Scientist: What is the target?

Colleague: It is a FecR C-terminal domain-containing protein from Bacteroidota, possibly just one domain of it. The site spans a helix, a neighbouring strand and nearby loops. All structures and binding outcomes here come from computation, not measurement.

Scientist: The target sequence is: MPEPMALPTGQPQTLVFDHTPVVAVFKKLEAAYGIVINYDVDLLTGCELTAEFGSESLFEKLDLICRATESHYEVIDAQIVIYSKGCR

The starting binder, a nanobody, is: QVQLQESGGGLVQAGGSLRLSCAASGSTISGLIVGWYRQAPGKQREFVAISKLSMKVYAGSVKGRFTISRDNAKNTVYLQMNSLEPEDTAVYYCNVLRGGVDYWGQGTQVTVSA

In silico complex, binder last:
Amino acid sequence: MPEPMALPTGQPQTLVFDHTPVVAVFKKLEAAYGIVINYDVDLLTGCELTAEFGSESLFEKLDLICRATESHYEVIDAQIVIYSKGCR
Amino acid sequence: QVQLQESGGGLVQAGGSLRLSCAASGSTISGLIVGWYRQAPGKQREFVAISKLSMKVYAGSVKGRFTISRDNAKNTVYLQMNSLEPEDTAVYYCNVLRGGVDYWGQGTQVTVSA
């Protein structure tokens, strides 16, 4: 499943989102970086993101996504765990 | 610590444009998360735009109309607001996150008349 893609957490990836559900944004990051992101889908329902990300690291992207969605993340057991109050 | 002064607000007709400025002092903003938020009467404050380095995130309601930018040499954050609508009427606040602490300006009123 995903192990080799977890290596390059600092690898540049340009990503553009337009009114994209944040769950779909996280799924894109999982695929692009080969990582696991855990979150409560019910809390993130209704969260959307319109964003331009350049060559910044995965963690810099996560900082901004979490800021925009009033969330935060922790790295636990090589997984990213998202804690959110929800967008509504 | 970080002090923020917004300017550029005012009264404008629908379809018009305004450019908000936020001069920061007490710390360079280079590399920091900076942003614009707004609060309309009777509503909770909502994010409008945030940026770090080259990344930008916008509220869906302002995408394509508003642009956040910064000039690190002037230690200043901007919000270019085009195609303004009456729904954009609010007090606009500049925000900088430094050392885990949010710093806010006093806000600048933007009023968009029909």

Numbering each chain sequentially, how do they meet?

Colleague: The binder's CDR2 pairs its backbone with the target's strand at T50 and E52, and lays I50, M55 and V57 against a hydrophobic patch around target L64. CDR3 meets target R67, and the framework contacts target D18, H19 and A68.

Scientist: What happens with K52Y and L53G, both in CDR2?

Colleague: That mutant ranks lower than the start. Binder K52 forms a salt bridge with target D63, which tyrosine trades for a hydrogen bond to E60 and packing on E60 and L64. Glycine gives up most of leucine's contact with target E56, and several polar framework contacts disappear. Either edit could be responsible.

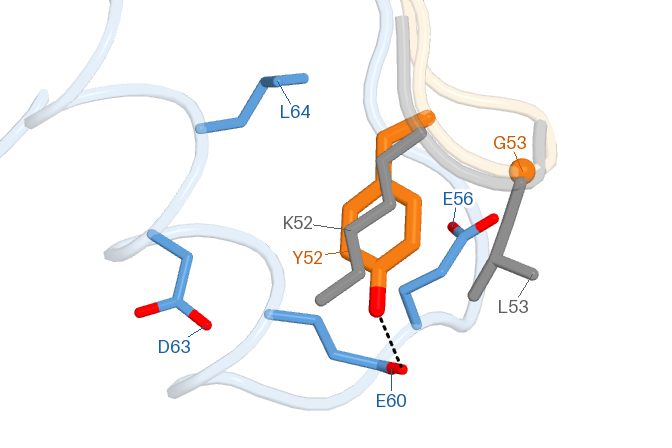
K52Y and L53G near target E56, E60, D63 and L64, with old side chains gray, new ones orange and target residues blue. Here and below, any dashes link polar atoms that lie close in one sampled model; only those that persist from model to model count as bonds in the text.

Scientist: And V34A in CDR1 with L97F in CDR3?

Colleague: This pair is predicted to bind better and becomes the current lead. Binder position 34 makes no lasting contact with either side chain, while 97 rests against target R67 with both. An aromatic ring may suit arginine's flat, charged end better than leucine does, though V34A could contribute indirectly.

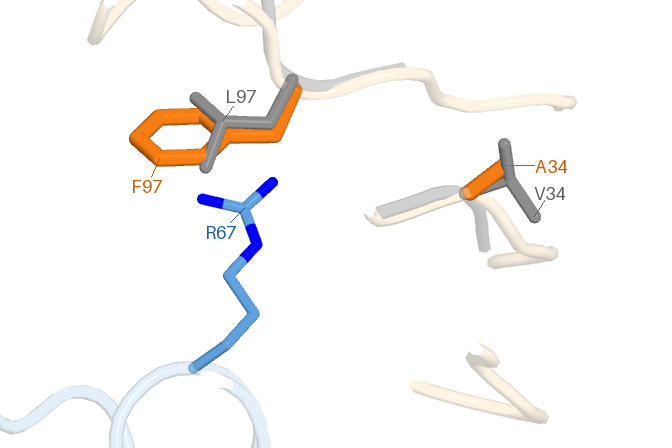
L97F and V34A, shown with target R67.

Scientist: What about I50R and Y58Q in CDR2?

Colleague: The mutant ranks far lower, and its placement on the target is too uncertain to read new contacts. In the current lead, I50 lies against target L64, R67 and A68, and Y58 makes a backbone hydrogen bond with target T50. Arginine would put a positive charge on a hydrophobic surface beside R67, a plausible but unconfirmed cause.

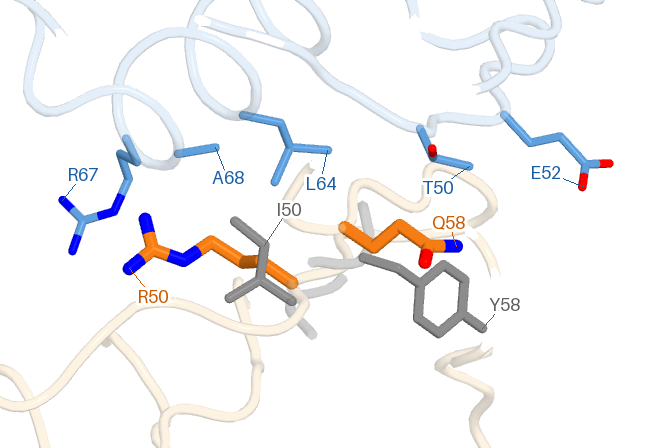
I50R and Y58Q, shown with target T50, E52, L64, R67 and A68.

Scientist: How do S51N and L53H fare in the same loop?

Colleague: They are predicted to bind worse than the current lead. Asparagine loses serine's faint contact with target L64, and histidine only grazes target E56 and E60, where leucine sits against E56. Binder K52 gains a salt bridge with E60, but I50 loses R67 and A68, so the loop may be seated less well.

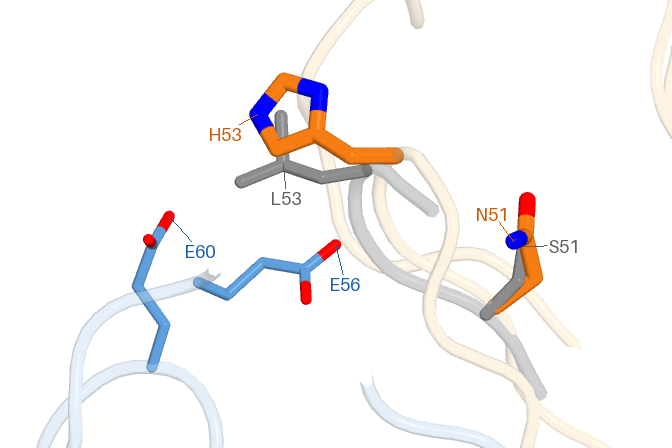
L53H and S51N near target E56 and E60.

Scientist: Suppose we combine Y58A in CDR2 with F97W in CDR3.

Colleague: The ranking is about unchanged, so the current lead stays. Alanine keeps the backbone bond to target T50, which needs no particular side chain, and tryptophan covers target R67 as phenylalanine does. Losing the tyrosine seems tolerable, which points to I50R as the likelier problem earlier.

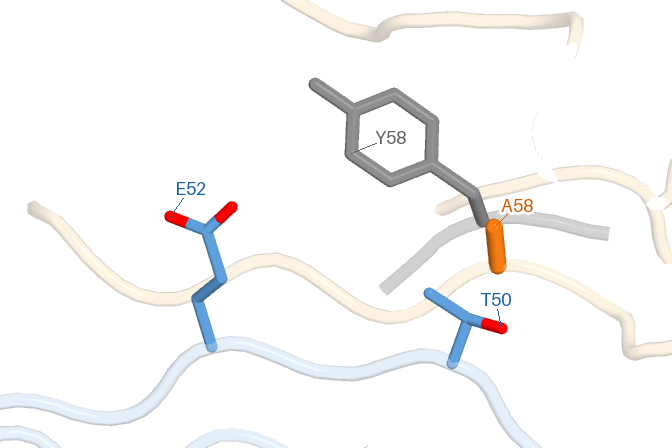
Y58A beside target T50 and E52.

Scientist: What do L53E and V57T do in CDR2?

Colleague: Predicted binding is much worse. Glutamate loses leucine's contact with target E56, and binder S54 loses its backbone bond to that residue. Threonine adds a hydrogen bond to the backbone of target T50, but of valine's partners it keeps A51 and L64 while losing L49 and A68. An acid near acids and a hydroxyl in a greasy pocket could both be costly.

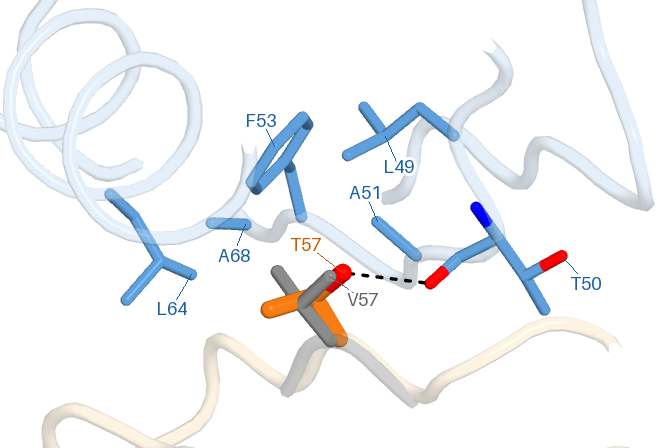
V57T among target L49, T50, A51, F53, L64 and A68.

Scientist: And I33L in CDR1 together with L53D?

Colleague: This also ranks far below the current lead. Leucine preserves isoleucine's contacts with target L64 and R67, whereas aspartate replaces packing on target E56 with a negative charge close to E56 and E60. Binder I50 and V57 both lose target A68. Charge repulsion is the likelier explanation, though I33L isn't separated from it.

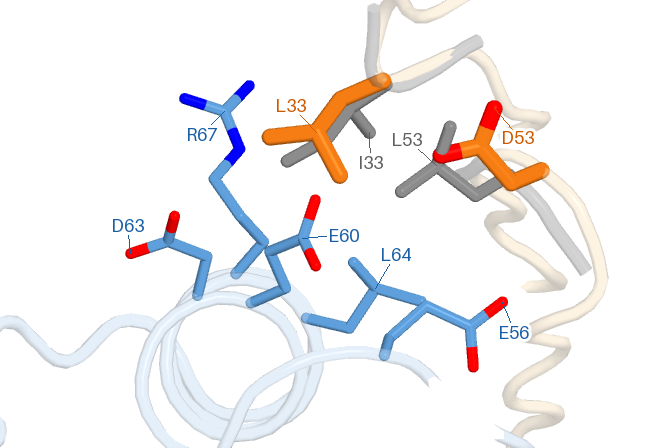
I33L and L53D with target E56, E60, D63, L64 and R67.

Scientist: What if L53E is paired with its neighbour, S54D?

Colleague: The mutant is predicted to bind far worse. Binder S54 holds target E56 through both backbone and side-chain hydrogen bonds. Aspartate keeps neither, and glutamate at 53 only brushes E56. Both edits bring negative charge to an acidic surface, which probably compounds the loss.

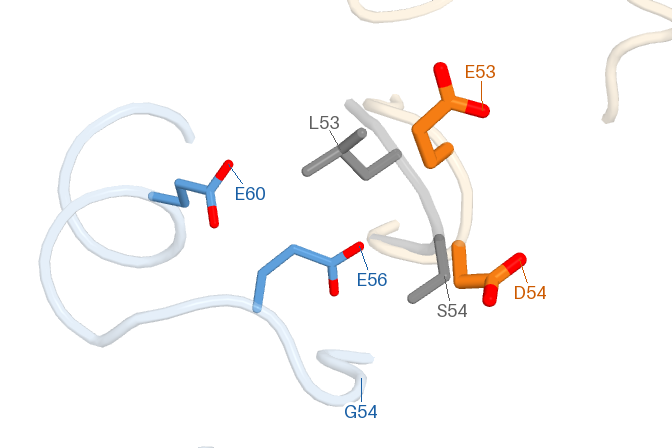
S54D and L53E near target G54, E56 and E60.

Scientist: How about S51T and K56N, also in CDR2?

Colleague: Together they rank lower. Threonine skims target L64 as serine does, and asparagine retains lysine's backbone bond with target E52. The contacts don't explain the drop.

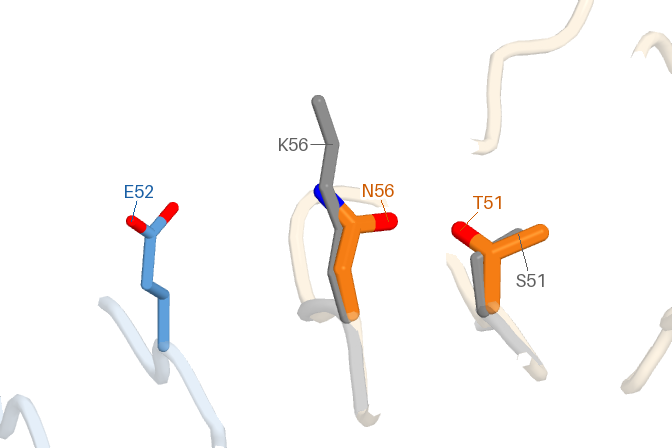
K56N and S51T, shown with target E52.

Scientist: What comes of S54R in CDR2 and N95S in CDR3?

Colleague: The result ranks far lower. Despite its complementary charge, arginine loses serine's hydrogen bonds to target E56 and makes only glancing contacts. Serine at 95 loses asparagine's bond to target R67, and binder L53 and V57 shed some packing. The edits can't be separated, but with both aspartate and arginine losing those bonds, position 54 seems to depend on serine's size and geometry.

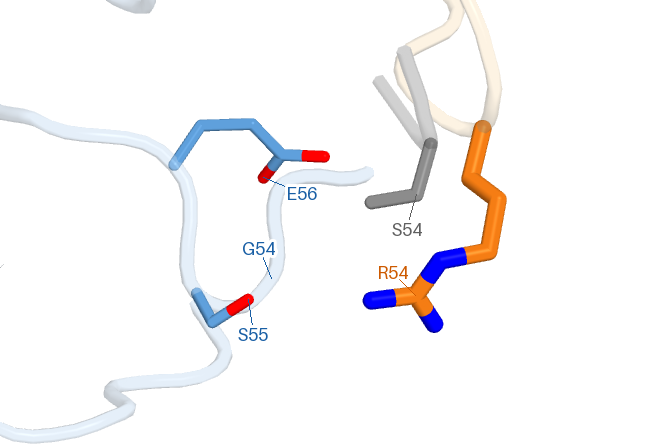
S54R beside target G54, S55 and E56.

Scientist: And S30I with G31N in CDR1?

Colleague: Predicted binding stays about the same. Neither position makes a lasting target contact before or after, which may be why the edits are tolerated. They aren't carried forward.

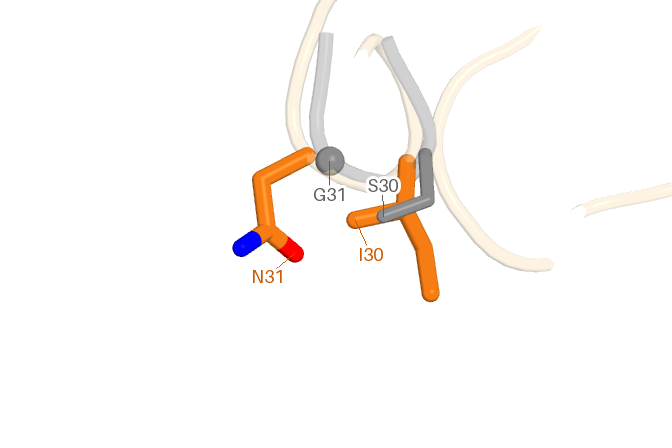
S30I and G31N, with no target residue close enough to draw.

Scientist: What about L53A with F97L?

Colleague: That mutant is predicted to bind worse. Alanine hardly reaches target E56, and the restored leucine at 97 still meets target R67, but without a ring. Binder I33 gains a contact with target D63. Either smaller side chain could account for the decline.

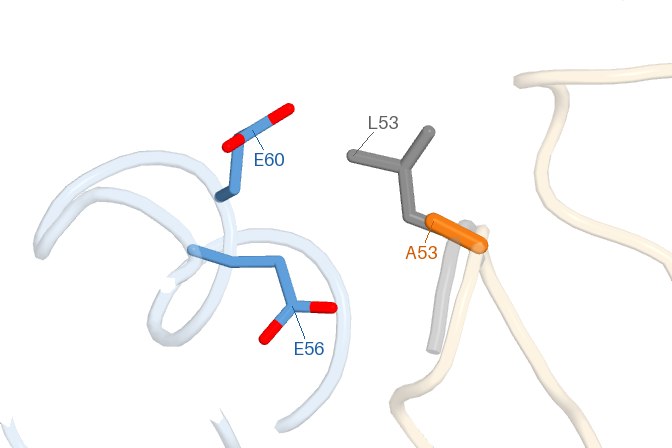
L53A near target E56 and E60.

Scientist: How do L53Y and V57I compare?

Colleague: They rank higher, and both join the current lead. Tyrosine extends leucine's packing on target E56 to E60, without adding negative charge. Isoleucine keeps valine's contacts with target L49, A51, L64 and A68 and also reaches F53 and I65. Its extra carbon appears to fill the pocket between strand and helix more fully, though either edit may supply the gain.

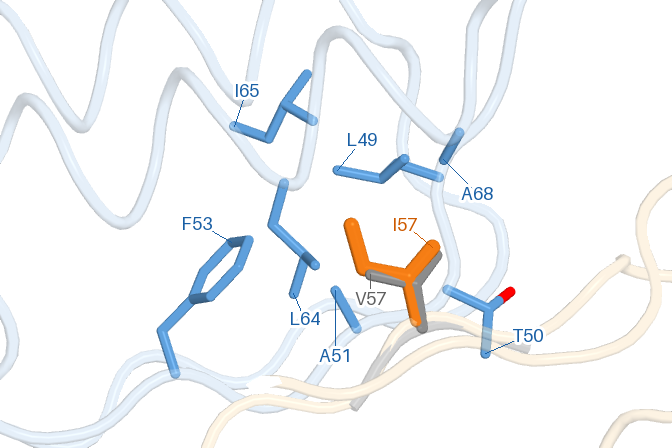
V57I among target L49, T50, A51, F53, L64, I65 and A68.

Scientist: What happens with T28S in CDR1 and S51T in CDR2?

Colleague: The mutant ranks level with the current lead, which stays. Binder position 28 remains out of contact, and 51 still only grazes target L64, although K52 picks up a salt bridge with target D63. S51T looks tolerable here, hinting that K56N causes the earlier drop, but the surrounding sequence differs.

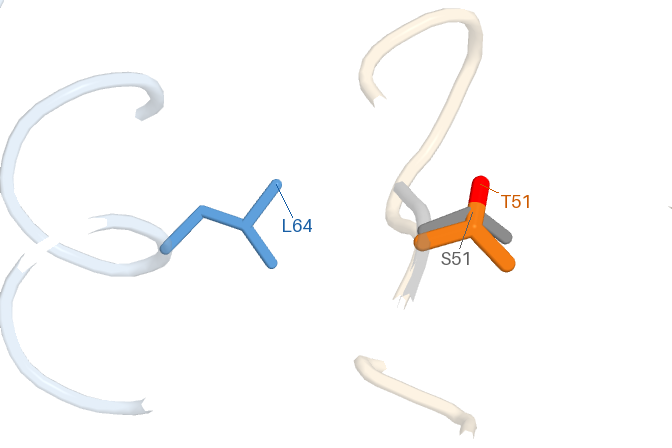
S51T beside target L64.

Scientist: And G31N with L32D in CDR1?

Colleague: This mutant is predicted to bind better and becomes the current lead. Neither position holds a target contact, before or after, but binder M55 gains a backbone hydrogen bond to target E56. Any effect is presumably indirect, perhaps through loop shape. G31N makes little difference alongside S30I, so L32D may matter more, though it is never tried alone.

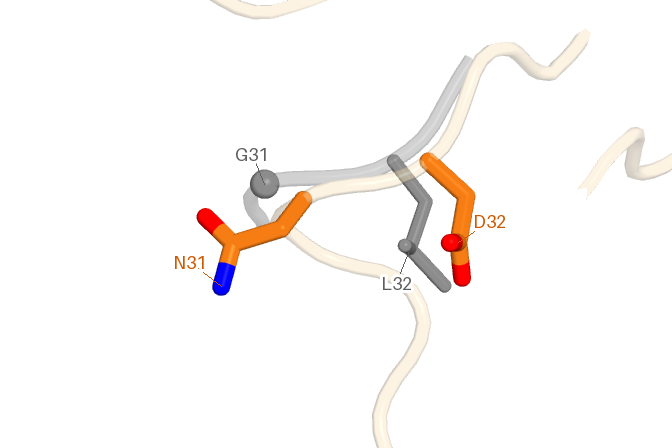
G31N and L32D, with no target residue near enough to show.

Scientist: What do K56H in CDR2 and D102N in CDR3 do?

Colleague: They leave the ranking essentially unchanged. Histidine keeps the backbone bond with target E52 and adds packing against it. At 102, the salt bridge with target R67 becomes a hydrogen bond, and binder M55 loses its backbone bond to target E56. Gains and losses may roughly cancel, and neither edit is kept.

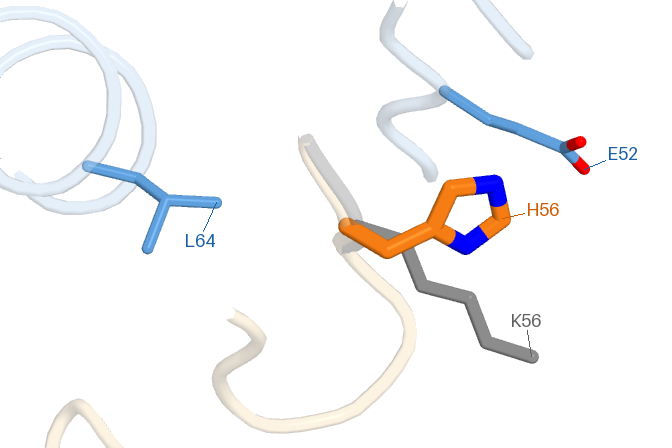
K56H with target E52 and L64.

Scientist: And K56L with D102N?

Colleague: Again, predicted binding is about the same, and the current lead stands. Leucine maintains the backbone bond with target E52, and asparagine hydrogen-bonds to target R67 in place of the salt bridge. Binder Y53, M55 and K63 lose contacts with target E60, E56 and D18, respectively, at no evident cost. Neither the charge at 56 nor that at 102 appears essential.

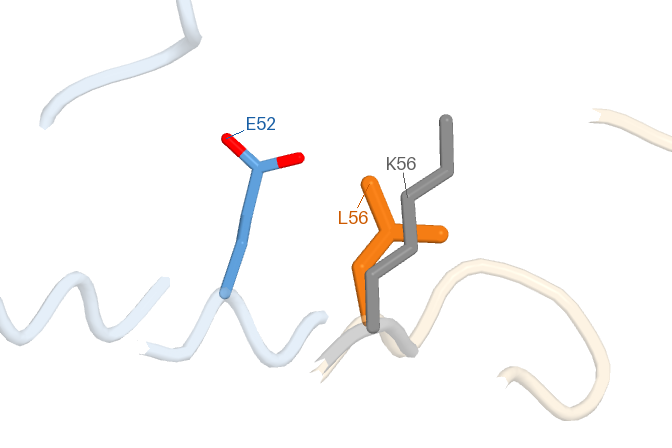
K56L beside target E52.

Scientist: Which design is best overall?

Colleague: The one carrying G31N, L32D, V34A, L53Y, V57I and L97F. It ranks far higher than the start, and its interface is predicted with confidence.

Its sequence is: QVQLQESGGGLVQAGGSLRLSCAASGSTISNDIAGWYRQAPGKQREFVAISKYSMKIYAGSVKGRFTISRDNAKNTVYLQMNSLEPEDTAVYYCNVFRGGVDYWGQGTQVTVSA

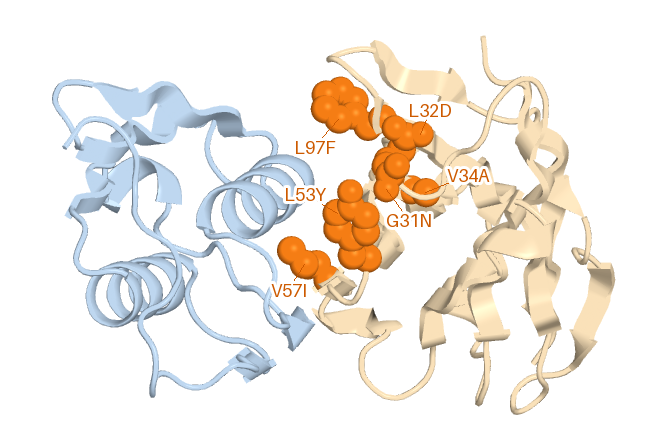
The final complex, with the target pale blue, the binder pale orange and side chains that differ from the start as orange spheres.

Scientist: So what does this target want from a binder?

Colleague: The predictions favor a hydrophobic centre, with binder I33, I50, M55 and I57 around target L64, and I57 reaching into the pocket between strand and helix. Binder positions 56 and 58 pair with the target's strand through their backbones and accept some side-chain variety, though asparagine at 56 is doubtful.

At the target's acidic edge, E56 and E60, they favor lysine at binder 52, a large uncharged residue such as tyrosine at 53, and serine at 54. Target R67 is best met by an aromatic ring at binder 97, with N95 and either aspartate or asparagine at 102 as polar partners. Away from the interface, the N31 and D32 pair is also favored.

Since the edits come in pairs, individual blame is an inference, but the predictions argue against acids or very small residues at binder 53, charged replacements for S54, arginine at 50 and a polar side chain at 57.